The target is the ubiquitin-like protein ATG12.

Target sequence: MYFISVNVLLKAAGDAPILKKKKYTLERNKRIAYISTFLSKLIKLESGESIFLYVNQSFAPALDSEVGSVFDCFGSDGKLVLHYCKSQAWG

Starting nanobody (both chains are numbered sequentially, without an antibody scheme): QVQLVESGGGPVEAGGSLRLSCAASGRTSDDLQYAWFRQAPGKEREFLSVLYWGIGLTSIADSVKGRFTMSRDPAKITVYLQMNGLKPEDTAVYYCAAKLFKEGELSEDEDEYDDWGQGTQVTVSS

Co-folded model of the target and the binder:
């Protein structure tokens, strides 16, 4: 059963633009890479810029991971908090 | 260019539930966003929820958060609005709308939507 959705909170970090709408749900089977692609459109990322996603400002989840798996491991209070920034946090 | 047909409305008692459906056909694509709006008699049309088709990502208006949820069935190219805990003030015509998503935040402005269904009536008795 793959119609179950998970709650995601997208938070800006570093130099990334702050979104008005931060809370979303999406289907568990979607890959982290799909969130990155969608977020690039939301924040109007310029050609040549990159967006980086982090779980709780701590580590970058694998792009081919399902969001449901990341939620199961690192979700809290019914949601998964993902931070996004234009610069790698490690850099 | 996208045809939208809503269904699932009708009379319901306060506290009850309904699931609205909006079947999409025509020039559908992964880049569409679908939204639910409603219009009560004598009031302006109100945004309820939006879904970006490409990844099934949704957001919901604060006024109905916790009671309404939006979802989809990719096989039927259909979006749903599950409405729980219905109240008499939820009485309205419910509309499905679609527009192309390119960039920026998902639109909540009815004037930006290109394609509309005819609506389905929901009537909540006290």
């Amino acid at each position: 059963m793959y119609f179950i959705s998970v709650n995601v909170l997208l938070k800006a970090a570093g130099d990334a633009p702050i979104l008005k709408k931060k809370k979303y749900t999406l289907e568990r089977n979607k890959r982290i890479a799909y969130i990155s692609t969608f977020l690039s459109k939301l924040i109007k990322l310029e050609s040549g810029e990159s967006i980086f996603l982090y779980v709780n400002q701590s580590f970058a989840p694998a792009l081919d991971s399902e969001v449901g798996s990341v939620f199961d491991c690192f979700g809290s209070d019914g949601k998964l908090v993902l931070h996004y920034c234009k610069s790698q946090a490690w850099g | 260019q996208v045809q939208l047909v809503e269904s699932g409305g009708g009379p319901v008692e306060a506290g009850g539930s309904l699931r609205l459906s909006c079947a999409a056909s025509g020039r559908t694509s992964d880049d569409l966003q679908y939204a639910w709006f409603r219009q009560a008699p004598g009031k302006e049309r109100e945004f309820l929820s939006v879904l970006y088709w490409g990844i099934g990502l949704t957001s919901i208006a604060d006024s109905v958060k916790g009671r309404f949820t939006m979802s989809r069935d990719p096989a039927k190219i259909t979006v749903y609005l599950q409405m729980n805990g219905l109240k008499p003030e939820d009485t309205a015509v419910y509309y499905c709308a679609a527009k192309l998503f390119k960039e920026g935040e998902l639109s909540e402005d009815e004037d930006e939507y290109d394609d509309w269904g005819q609506g389905t009536q929901v009537t909540v008795s006290s």

All structures and outcomes here are computed predictions, and none has been tested experimentally.

Round 1 makes I55W/E105S in the binder, which underperforms the starting design by a wide margin in silico. In the start, CDR2 residue I55 rests against target K30, Y34 and F38. E105, in CDR3, lies along target L19 and K20 and hydrogen-bonds to the backbone of K20 and K21. The variant cannot be placed reliably, so the explanation is an inference: tryptophan may crowd the first site, and serine may fall short of the second.

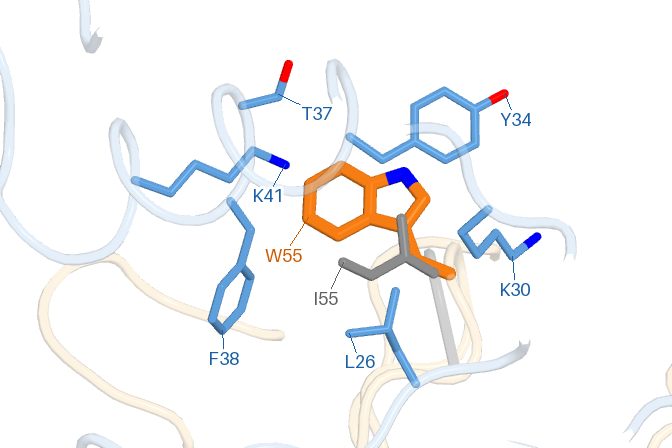
I55W near target K30, Y34 and F38, with the old side chain gray, the new one orange and target residues blue. These views use one predicted model apiece and draw its polar contacts as dashes; only those that persist from model to model count as bonds in the text.

Round 2 tries E103R/E105D, and the modelled interface deteriorates sharply, leaving no dependable binding geometry. CDR3 residue E103 originally touches target K44, so arginine could bring two positive charges together. Aspartate keeps the charge of E105 but is one carbon shorter, which may put the target backbone out of reach.

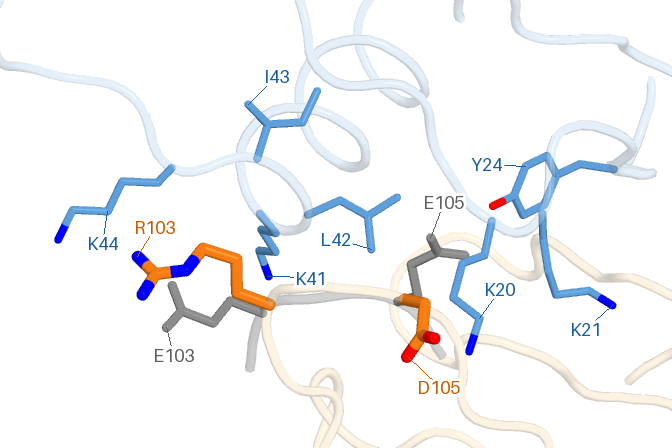
E103R/E105D with target K20, K21 and K44.

With Y52N/E105Y, round 3 greatly underperforms in silico. Binder Y52, in CDR2, normally leans on target F38, and asparagine offers much less surface for that contact. Tyrosine at 105 replaces a flexible acid with a neutral ring. No convincing complex emerges, and either mutation could be responsible.

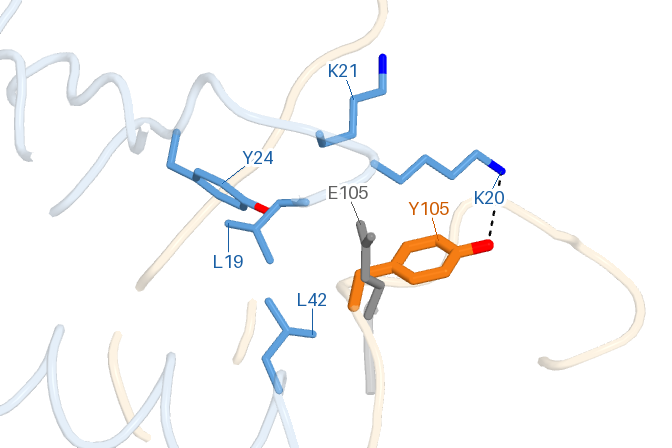
E105Y beside target L19, K20 and K21.

Round 4 introduces T58S/E103G, and the modelled interface improves. In CDR2, S58 keeps the backbone-to-backbone hydrogen bond with target T25 but loses the additional bond that threonine makes to it. G103 only grazes target K41 and K44, while binder L57 gains contact with target L26. Smaller residues may let the loops settle more closely, though their contributions cannot be separated. This variant becomes the parent sequence, the design on which further mutations are made and against which they are compared.

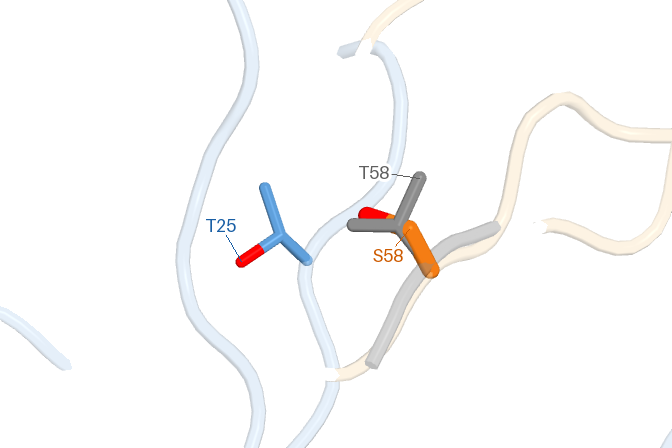
T58S next to target T25.

G56Y/L57Y, in round 5, falls far short of the parent sequence in silico and yields no trustworthy placement. Binder G56 skims target T25, L26 and E27, while L57 nestles among target Y24, L26 and F38. Two tyrosines plausibly add more bulk than this stretch of CDR2 can accommodate.

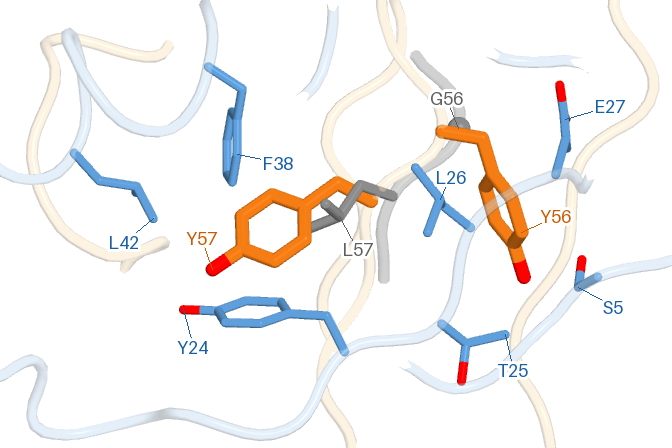
G56Y/L57Y laid onto the earlier design's pose, near target Y24, T25, L26, E27 and F38.

In round 6, E105F/E108D makes the modelled interface much worse, and its geometry becomes uncertain. CDR3 residue E108 has only a glancing contact with target K21, and aspartate preserves its charge. The likelier cause is phenylalanine at 105, whose side chain cannot hydrogen-bond to the backbone of target K20 and K21.

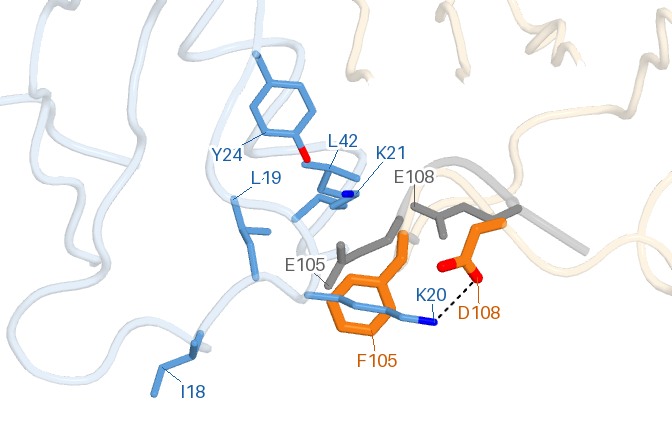
E105F/E108D with target L19, K20 and K21.

Round 7 tests Y52D/L57F, which underperforms heavily in silico. Binder D52 still touches target F38, and F57 keeps leucine's partners while adding target I35. In CDR3, contact with target L42 passes from F101 to L106. The extra reach of F57 may disturb the fit, or aspartate's charge may be poorly suited to the nonpolar ring beside it.

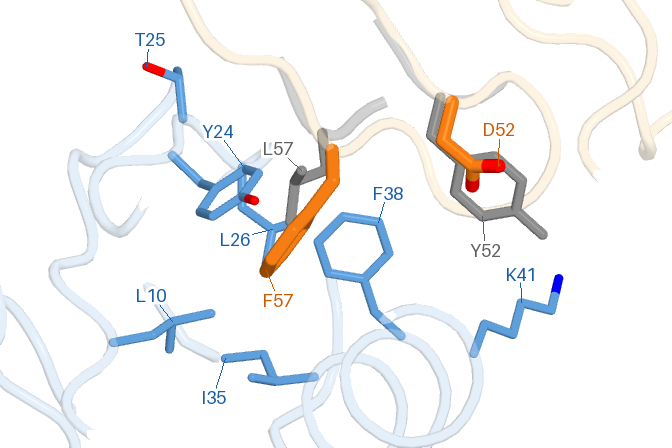
Y52D/L57F with target Y24, L26, I35 and F38.

The modelled interface deteriorates severely with S58L/F101Y in round 8, and no reliable arrangement is found. Binder F101 ordinarily sits against F38, K41 and L42 on a target helix, a largely nonpolar setting that may not suit an added hydroxyl. Leucine could also hinder the backbone pairing of binder position 58 with target T25.

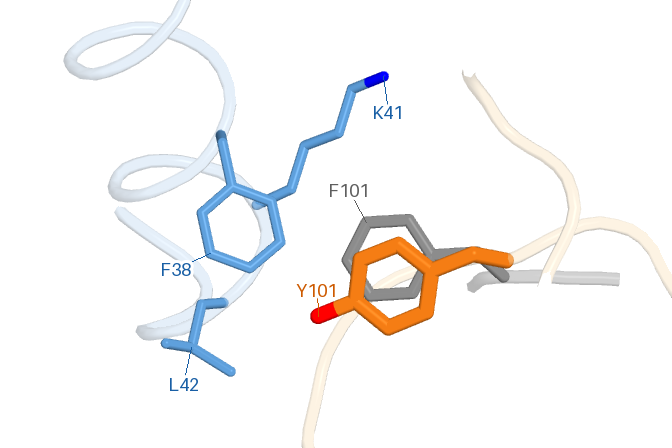
F101Y near target F38, K41 and L42.

Round 9 combines S58T/E105F and lands far below the parent sequence in silico, without a credible docked structure. Threonine merely restores the starting residue, which pairs with target T25. Suspicion therefore falls on the loss of binder E105 and its hydrogen bonds to the target's K20–K21 loop.

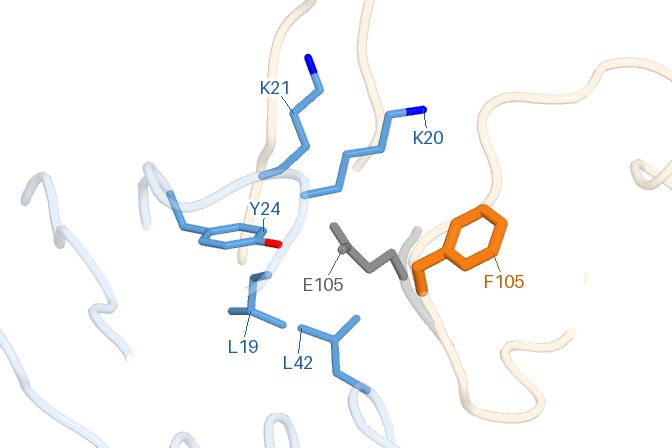
E105F among target L19, K20, K21 and Y24.

L32I/S58T underperforms in silico in round 10. Binder position 32, in CDR1, has no lasting target contact as either residue. T58 keeps the backbone pairing and regains its extra hydrogen bond to target T25, so the contacts do not explain the decline. The complex does remain defined with T58, which supports blaming E105F for the previous collapse.

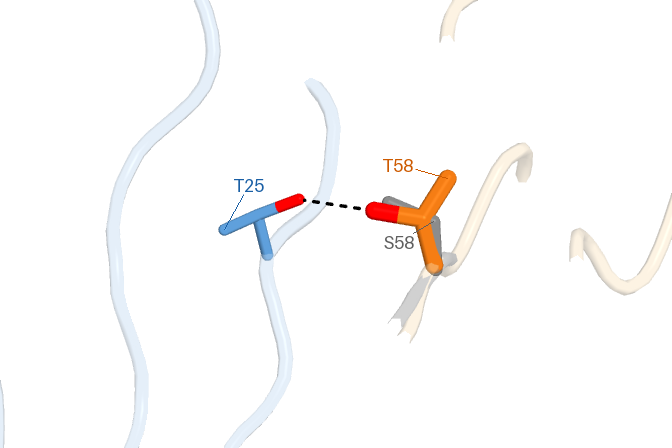
S58T beside target T25.

For round 11 the mutations are I55T/F101Y, and the modelled interface deteriorates substantially. Binder T55 keeps target F38 but loses Y34. Y101 touches target K41 and hydrogen-bonds to its backbone, but gives up F38 and L42, while binder Y52 picks up K41. Both mutations add polarity and shed hydrophobic contacts, and the new bond apparently cannot compensate.

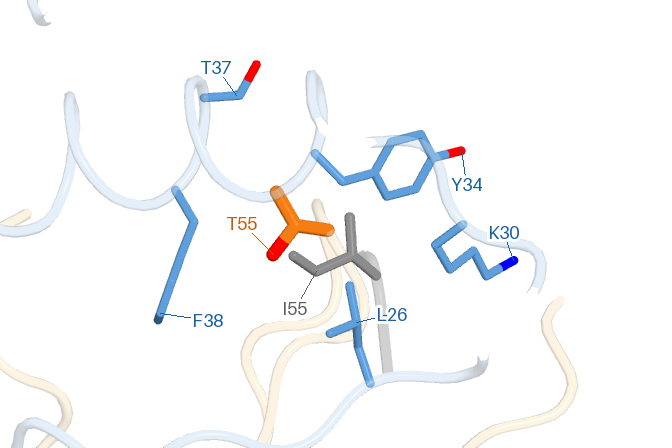
I55T near target Y34 and F38.

Round 12, G56A/L57N, underperforms drastically in silico and leaves the binder's position unresolved. Asparagine is close to leucine in size, but its polar amide is a poor chemical match for target Y24, L26 and F38. Even alanine's methyl group might also be awkward where binder G56 passes the target strand.

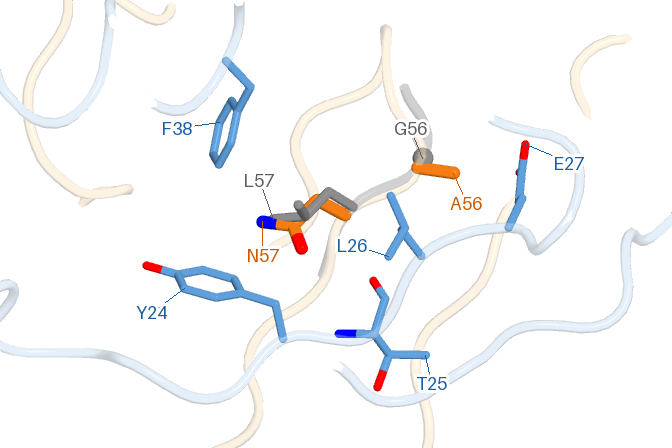
G56A/L57N laid onto the earlier design's pose, with target Y24, T25, L26 and F38.

With S59Y/G103P in round 13, the modelled interface deteriorates. In CDR2, Y59 touches target K21 and Y24 just as serine does, and P103 reaches target K44. Binder R72 adds packing against target E27, and binder G104 gains a backbone bond with target L42. However, binder I60 loses its hydrogen bond to target K21, and E105 loses both target L19 and its bond to K20. These losses along one target loop seem to outweigh the gains.

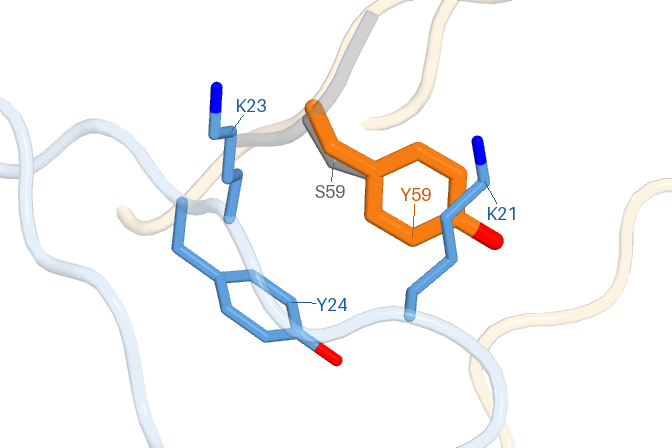
S59Y beside target K21, K23 and Y24.

Round 14 brings G103S/L106V and a steep decline in the modelled interface, with no well-supported orientation. In the parent sequence, binder G103 brushes target K41 and K44, and L106 contacts target F38. Serine is less flexible than glycine and valine branches close to the backbone, so either might reshape CDR3.

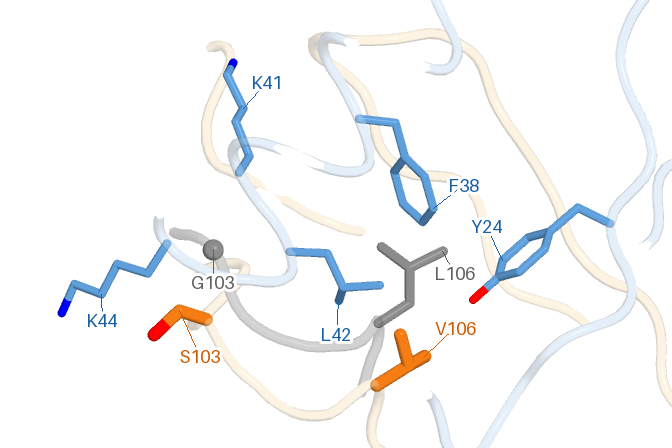
G103S/L106V near target F38, K41 and K44.

K99T/G103R, in round 15, strongly underperforms in silico. Binder position 99, in CDR3, makes no consistent target contact before or after, while R103 comes up against the like-charged target K44. Binder D62 loses its salt bridge with target K21, and E105 again lets go of target L19 and the K20 backbone. As with proline, a change at 103 accompanies a looser hold on that loop, though K99T could also act indirectly.

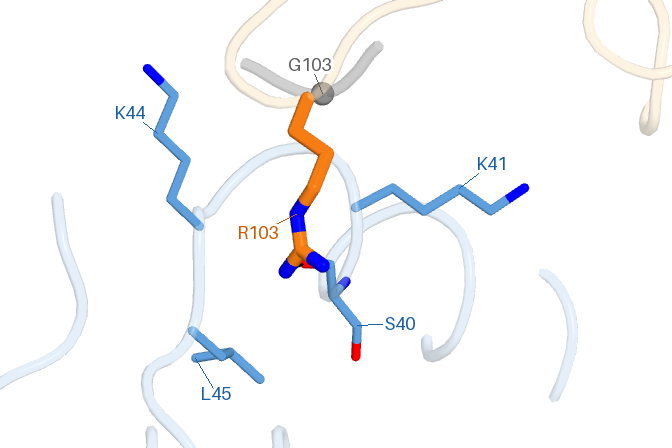
G103R near target K41 and K44.

Round 16 makes G54Q/L106D, which outperforms the parent sequence in silico. Binder position 54, in CDR2, has no persistent target contact either way, and D106 gives up leucine's contact with target F38. The gains lie elsewhere: binder S59 trades packing on target K21 for a hydrogen bond to the K23 backbone, and the backbone of binder F101 bonds to target K41. Binder G104 switches its backbone partner from target K41 to L42. The loops may be settling differently, and an added acid may suit this lysine-rich surface, but neither mutation can be credited alone. Both are carried into the new parent sequence.

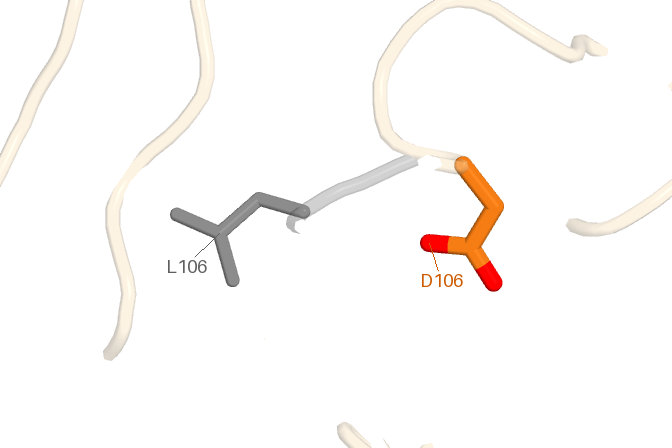
L106D, with the old binder laid onto the new pose and no target residue close enough to be drawn.

Under L57Q/F101D in round 17, the modelled interface deteriorates dramatically and no believable complex forms. Binder L57 covers target Y24, L26 and F38, while F101 covers target F38, K41 and L42. An amide and an acid in their place probably remove much of the hydrophobic contact around F38.

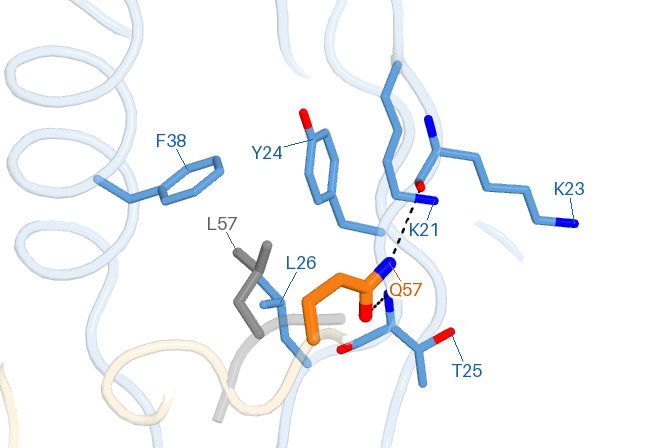
L57Q with target Y24, L26 and F38.

The best design is the round 16 variant, carrying G54Q/T58S/E103G/L106D. It far outperforms the start in silico, although confidence in its predicted interface is only moderate.

Final sequence: QVQLVESGGGPVEAGGSLRLSCAASGRTSDDLQYAWFRQAPGKEREFLSVLYWQIGLSSIADSVKGRFTMSRDPAKITVYLQMNGLKPEDTAVYYCAAKLFKGGEDSEDEDEYDDWGQGTQVTVSS

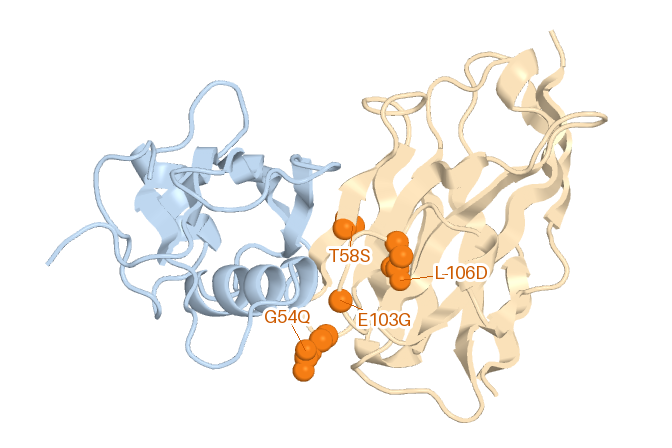
The whole final complex, with the target pale blue, the binder pale orange and side chains that differ from the start as orange spheres.

The predictions favor a binder that surrounds target F38 with hydrophobic side chains: tyrosine at 52, isoleucine at 55, leucine at 57 and phenylalanine at 101. These also cover target Y24, L26, Y34 and L42. Variants with more polar or bulkier residues at these positions all fare worse, although each carries a second mutation. Binder L106 also starts on F38, but that contact appears dispensable.

Around this core, the predictions favor hydrogen bonds to the target's main chain. Small serines at binder 58 and 59 engage target T25 and K23, and a flexible G103–G104 segment accompanies the bond to target L42. Glutamate looks especially important at binder 105, where it holds the backbone of target K20 and K21, and no variant with a shorter or aromatic replacement gives a reliable complex. In the framework, I60 and D62 engage target K21, and R72 forms a salt bridge with target E27. The models argue against adding bulk at binder 56, placing arginine or proline at 103, or gaining contacts elsewhere at the expense of the target's L19–K21 loop.